Design review of a minibinder for a Flavobacteriaceae gamma-glutamylcyclotransferase

A leucine in a loop of the target, with side chains from every helix of the starting binder gathered around it, is the most distinctive residue of this site. The target is a gamma-glutamylcyclotransferase from Flavobacteriaceae, possibly one domain of it, and the binder is a 74-residue miniprotein. Every structure and binding effect described here is computed, and none is measured.

Target sequence: MSLATNDSFWVFGYGSIIWDNSMFEPLKELDAKLIGAHREFNKKSIKSRGTKDKPGLALGLEYGGECVGKAFLINKSYWQDLKRREGGYIPIKTPNDKMKVVTSENKILTCTVFFTDQLSKNYVPENVSIEERAEIIRTAEIGENGNGRDYLKEINDFLEEKNVYDRRIKDLYSIVFQNK

Starting binder: GVASLTPEEKEQLKRLLVRMEQAKNYVPDDMELPNFDFDNDADFEALFDNPPPDETPEERQARIEKYRRIYRAL

That leucine is the target's Leu119. The binder also lies along a target strand, from Tyr89 to Lys93, and reaches a helix bearing Trp79 and Lys83. Each step makes substitutions in the binder and compares the result with the reference, the best design up to that point.

Step 1. N25R changes a residue in the binder's first helix that pairs backbone to backbone with target Lys93 and rests against Asn96. F48M, in the second helix, replaces a ring lying on target Leu119. Carrying both, the binder is predicted to be severely impaired relative to the reference. No reliable bound arrangement emerges. Arginine may be unwelcome near the target's Lys93, or flexible methionine may cover the leucine poorly, but the two effects cannot be separated.

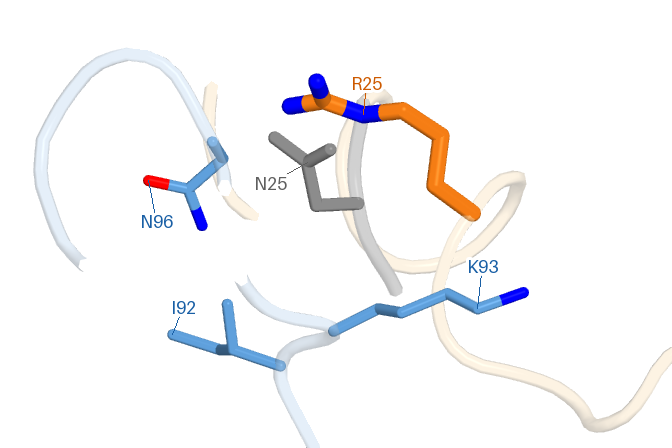
N25R is shown with target Ile92, Lys93 and Asn96, the old side chain in gray, the new one in orange and target residues in blue. Each close-up shows one of several predicted models, with close polar atoms joined by dashes; the discussion ignores those that don't recur across predictions.

Step 2. L33Y replaces a binder loop leucine that leans on target Lys93. The variant is predicted to bind about as strongly as the reference, which stays in place. Tyrosine keeps the packing and adds a hydrogen bond to the lysine. That bond probably earns little because water can satisfy both partners equally well.

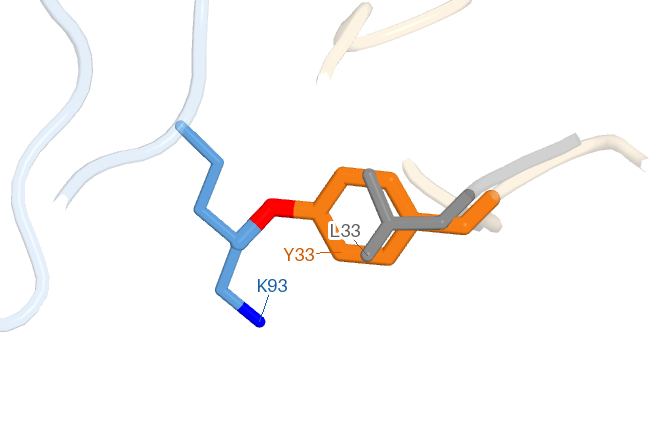
L33Y is shown with target Lys93.

Step 3. N25L alone replaces the asparagine that meets target Lys93 and Asn96. The computed result is rough parity, and the substitution is not kept. Leucine preserves those contacts and also touches target Ile92, while binder Asn50 gains a hydrogen bond to the backbone of target Gly88. However, binder Tyr26 leaves target Ile90, and binder Val27 loses its packing and backbone bond with target Pro91. The gains and losses plausibly cancel.

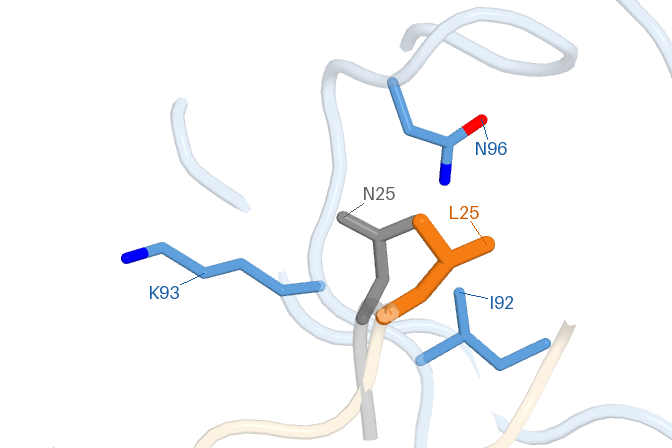
N25L is shown with target Ile92, Lys93 and Asn96.

Step 4. R15E reverses the charge of a first-helix residue lying against target Gln118, Tyr123 and Pro125. D54S shortens a loop aspartate that touches target Ile46, forms a salt bridge with Lys121 and hydrogen-bonds to Asn122. After these substitutions, the binder is expected to hold the target far more loosely than the reference does. The complex cannot be modelled with confidence. Glutamate lacks arginine's reach and serine cannot form a salt bridge, so either could be responsible.

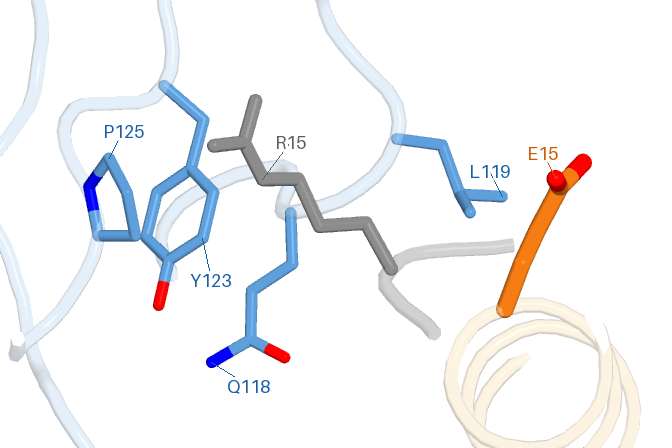
R15E is shown with target Gln118, Leu119, Tyr123 and Pro125.

Step 5. V27I enlarges a loop valine that sits against target Trp79, Pro91, Ile92 and Lys93 and shares a backbone hydrogen bond with Pro91. L33V shortens the leucine on target Lys93. With this pair, predicted binding improves, and the variant becomes the reference. Ile27 retains the valine's contacts and extends to target Thr112, whereas Val33 only grazes Lys93. Fuller occupation of a largely nonpolar hollow is a reasonable explanation, although neither substitution is tested alone.

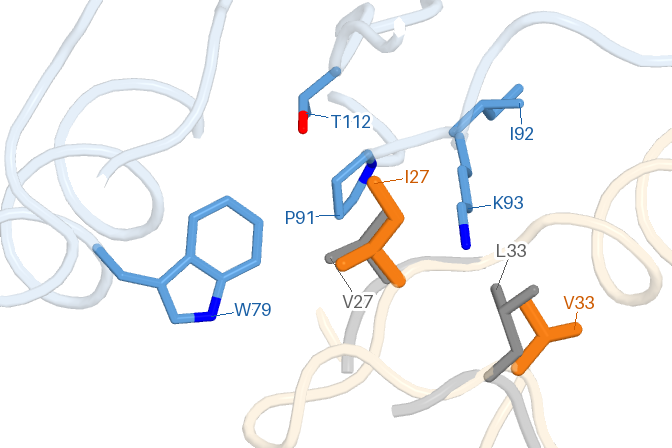
V27I and L33V are shown with target Trp79, Pro91, Ile92, Lys93 and Thr112.

Step 6. F48E puts an acid in place of the ring on target Leu119. P53W replaces a loop proline at the fringe of target Ile46, Lys47 and Gly87. The variant is computed to bind much less strongly than the reference and is set aside. It has no dependable placement on the target. A charge against a leucine is usually costly, which makes Glu48 a suspect, but a bulky tryptophan could also disrupt the binder's loop.

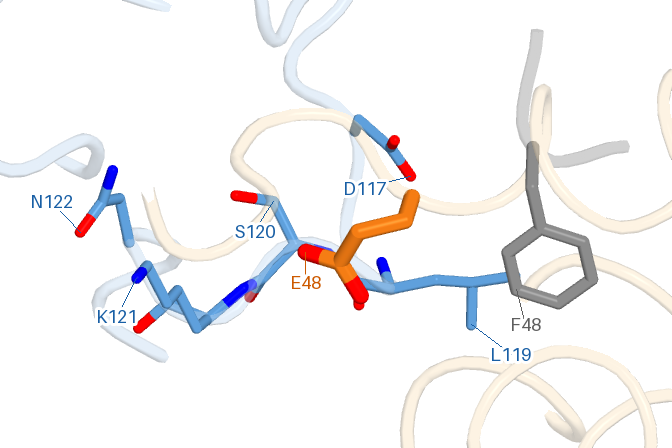
F48E is shown on the earlier design's pose, with target Asp117, Leu119, Ser120, Lys121 and Asn122.

Step 7. N25Y puts an aromatic ring at the position that pairs with target Lys93 and touches Asn96. The prediction is approximate parity, so the reference is unchanged. Tyrosine maintains both interactions, though binder Asn50 loses its hydrogen bond to the backbone of target Tyr89. Asparagine, leucine and tyrosine perform alike here, suggesting that position 25 contributes mainly through its backbone. The effect of arginine alone remains unknown.

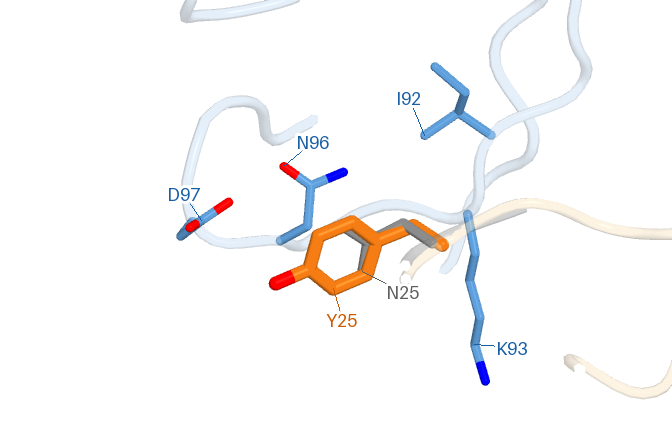
N25Y is shown with target Ile92, Lys93, Asn96 and Asp97.

Step 8. N50G removes the side chain of a loop asparagine that hydrogen-bonds to the backbone of target Tyr89 and pairs through its own backbone with Gly88. After N50G, the binder's modelled hold is far looser than that of the reference. No credible complex is obtained. The missing bond to Tyr89 is unlikely to be the whole cause, since step 7 loses it without evident cost. Glycine may also leave the binder's loop too mobile to settle against the target.

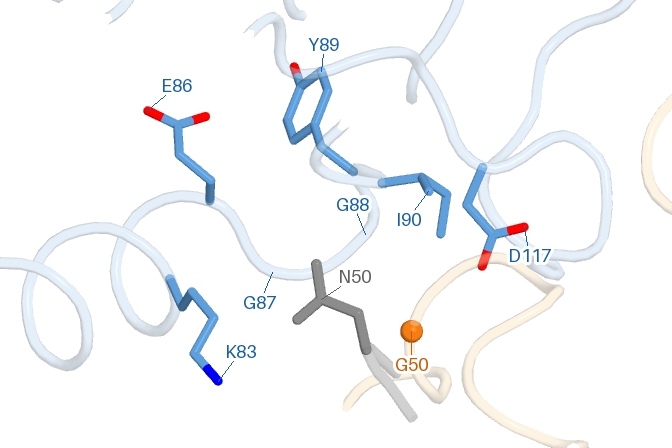
N50G is shown on the earlier design's pose, with target residues including Gly87, Gly88, Tyr89 and Ile90.

Step 9. L16M replaces a first-helix leucine that contacts target Leu119. E55R reverses the charge of a loop glutamate only just within reach of target Lys121. Carrying these, the binder is greatly impaired in predicted binding, and the reference stands. Its position on the target is uncertain. Methionine is a conservative replacement, while arginine brings a positive charge near a lysine, so the latter seems the likelier cause, though this is unproven.

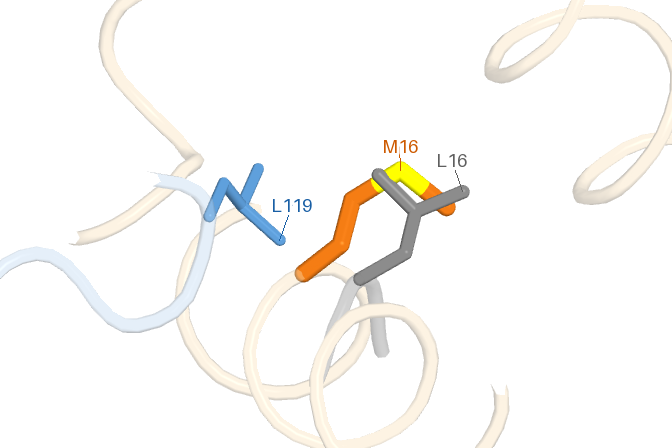
L16M is shown on the earlier design's pose, with target Leu119.

Step 10. L16A trims the same leucine beside target Leu119. R63D replaces a third-helix arginine that hydrogen-bonds to the backbone of Leu119. This variant is expected to bind far less strongly than the reference. The modelling gives no trustworthy interface. Alanine may leave a gap around the target leucine, and aspartate may be poorly suited to the vicinity of Leu119 and the target's acidic Asp117. Their shares of the loss are unresolved.

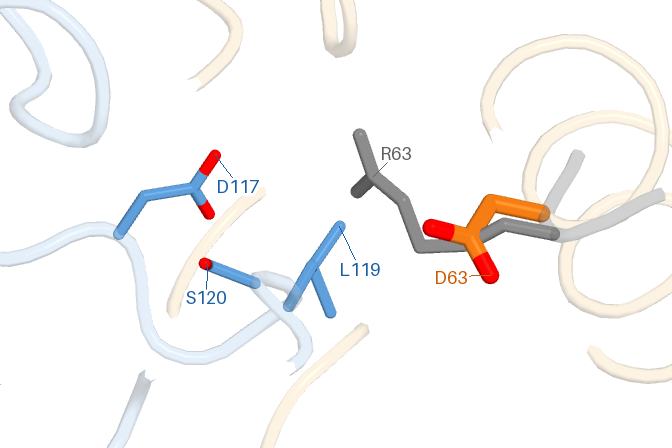
R63D is shown with target Asp117, Leu119 and Ser120.

Step 11. D29S changes a loop aspartate that hydrogen-bonds to target Gln80 and forms a salt bridge with Lys83. E55K replaces the glutamate on the margin of target Lys121. The computed result is a large loss relative to the reference. Again no binding mode is well defined. Each substitution removes an acid near a target lysine, so poorer charge matching is a plausible cause at either position.

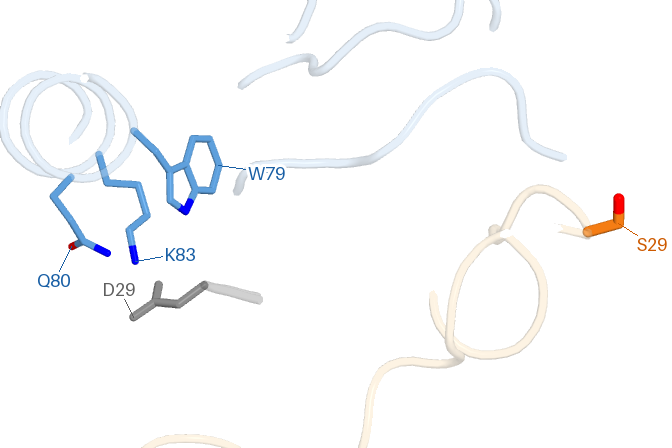
D29S is shown on the earlier design's pose, with target Trp79, Gln80 and Lys83.

Step 12. E55P alone replaces the glutamate that skirts target Lys121. With it, the binder is predicted to hold on much more loosely than the reference does. No convincing pose remains, which so slight a contact does not explain. Proline may distort the loop carrying binder Asp54. Lost negative charge may also matter, an interpretation that would fit the arginine and lysine variants of steps 9 and 11.

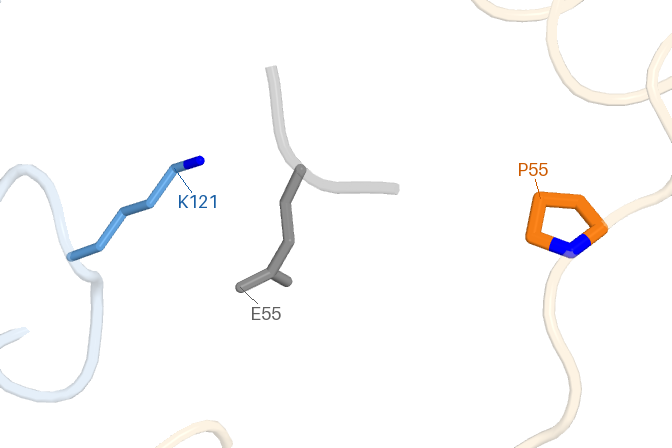
E55P is shown on the earlier design's pose, with target Lys121.

Step 13. R63L replaces the arginine bonded to the backbone of target Leu119 with a nonpolar residue. Carrying R63L, the binder is improved in predicted binding and takes over as the reference. Leu63 gives up the hydrogen bond and scarcely reaches Leu119, but binder Pro52 now packs against target Gly88, and binder Glu59 against target Lys121. The benefit therefore looks indirect, with leucine perhaps letting neighbouring segments sit closer. It also suggests that losing this hydrogen bond does not by itself account for step 10.

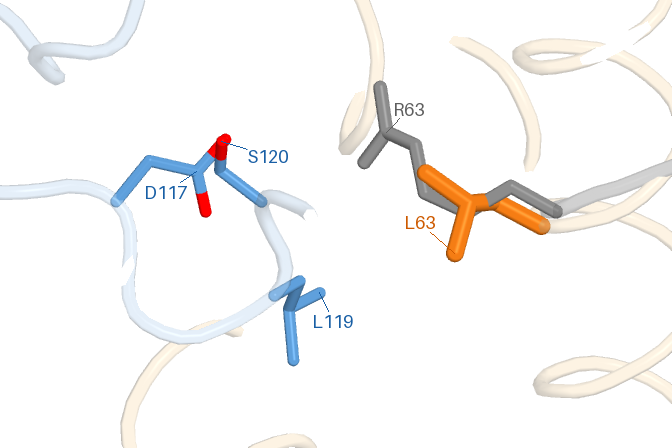
R63L is shown with target Asp117, Leu119 and Ser120.

Step 14. Y26L replaces a loop tyrosine lying across target Ile90 and Pro91. The variant is computed to bind far less strongly than the reference and is dropped. Leucine still touches Pro91 but no longer meets Ile90. A broad ring probably covers this nonpolar stretch better. Because step 3 loses the Ile90 contact without a net penalty, the tyrosine may also help to shape the binder's loop.

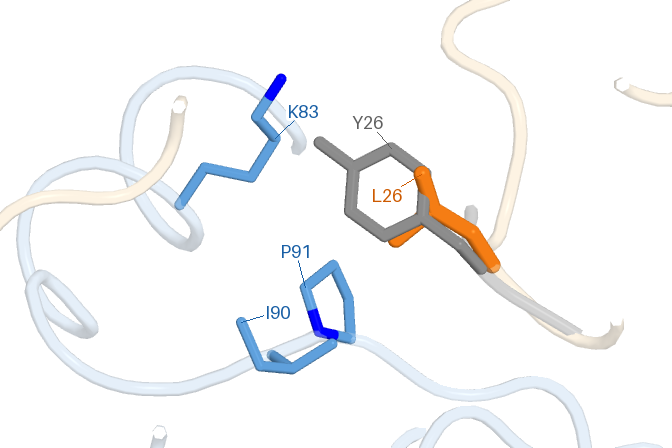
Y26L is shown with target Lys83, Ile90 and Pro91.

Step 15. P28G replaces a loop proline whose backbone hydrogen-bonds to target Trp79. The predicted result is a large gain, and this variant becomes the reference. Glycine keeps that bond, binder Asp29 adds a backbone hydrogen bond to target Gln80, and binder Val33 now rests against target Lys93. Removing the proline ring likely frees the loop to follow the target's surface more closely.

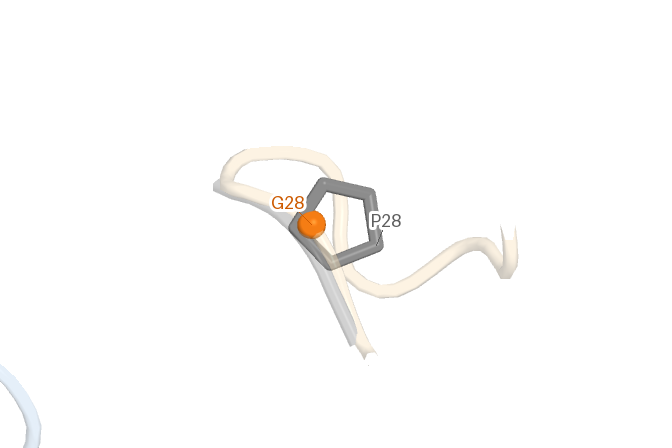
P28G is shown with no target residue near enough to be drawn.

Step 16. V18R lengthens a first-helix valine that lightly brushes target Tyr63 and Gln118. After V18R, the binder is expected to hold on about as tightly as the reference does, and the substitution is not adopted. Arginine lies against Tyr63 and hydrogen-bonds to Gln118. Meanwhile binder Asp29 loses its backbone bond to target Gln80, and binder Asn50 its packing on target Ile90, which may offset the additions.

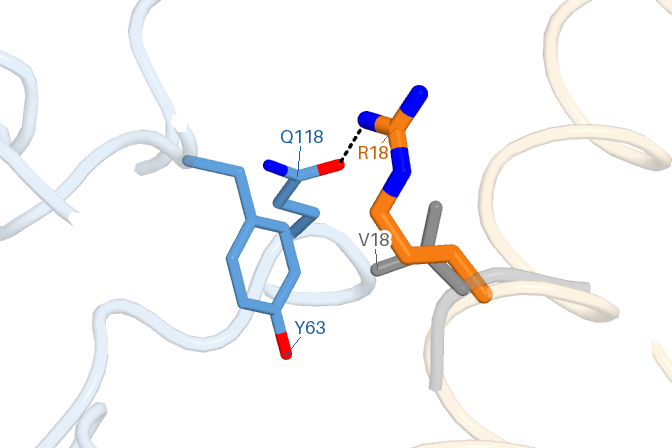
V18R is shown with target Tyr63 and Gln118.

The best design overall is the one from step 15, carrying V27I, P28G, L33V and R63L. It is predicted to bind far better than the starting binder, with a confidently modelled interface.

Final binder: GVASLTPEEKEQLKRLLVRMEQAKNYIGDDMEVPNFDFDNDADFEALFDNPPPDETPEERQALIEKYRRIYRAL

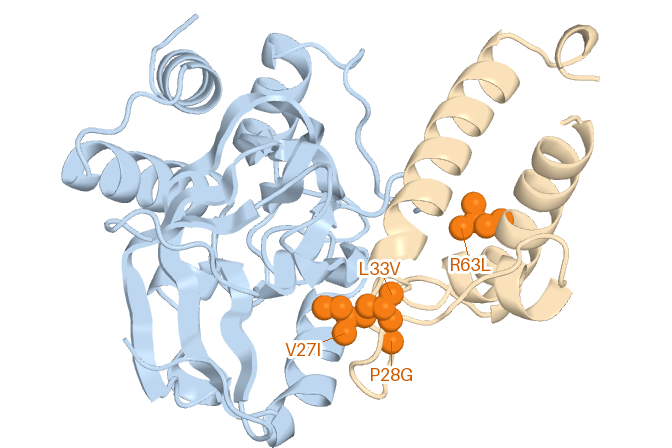
The final complex is shown with the target in pale blue, the binder in pale orange and the side chains that differ from the start as orange spheres.

Along the target's strand and Trp79, the predictions favor a binder loop with an aromatic ring at position 26, a branched nonpolar side chain such as isoleucine at 27, and glycine at 28. Position 25 supplies backbone pairing and accepts varied neutral side chains. Around target Leu119, they favor nonpolar company: Phe48 and Tyr67 cover it, Leu16 is worth retaining, and leucine outperforms arginine at 63. The favored designs also keep binder Arg15 against target Tyr123, Asn50 beside target Gly88, and acids facing the target's lysines, with Asp29 at Lys83 and Asp54, Glu55 and Glu59 near Lys121. The evidence for positions 15, 16, 29, 48 and 54 comes only from paired substitutions, and several other contacts are untested.

The clearest substitutions to avoid are leucine at 26, glycine at 50 and proline at 55. Acids beside target Leu119 and positive charges near target Lys121 also look unfavorable, with less certainty. Extra hydrogen bonds from positions 18 and 33 bring no predicted benefit.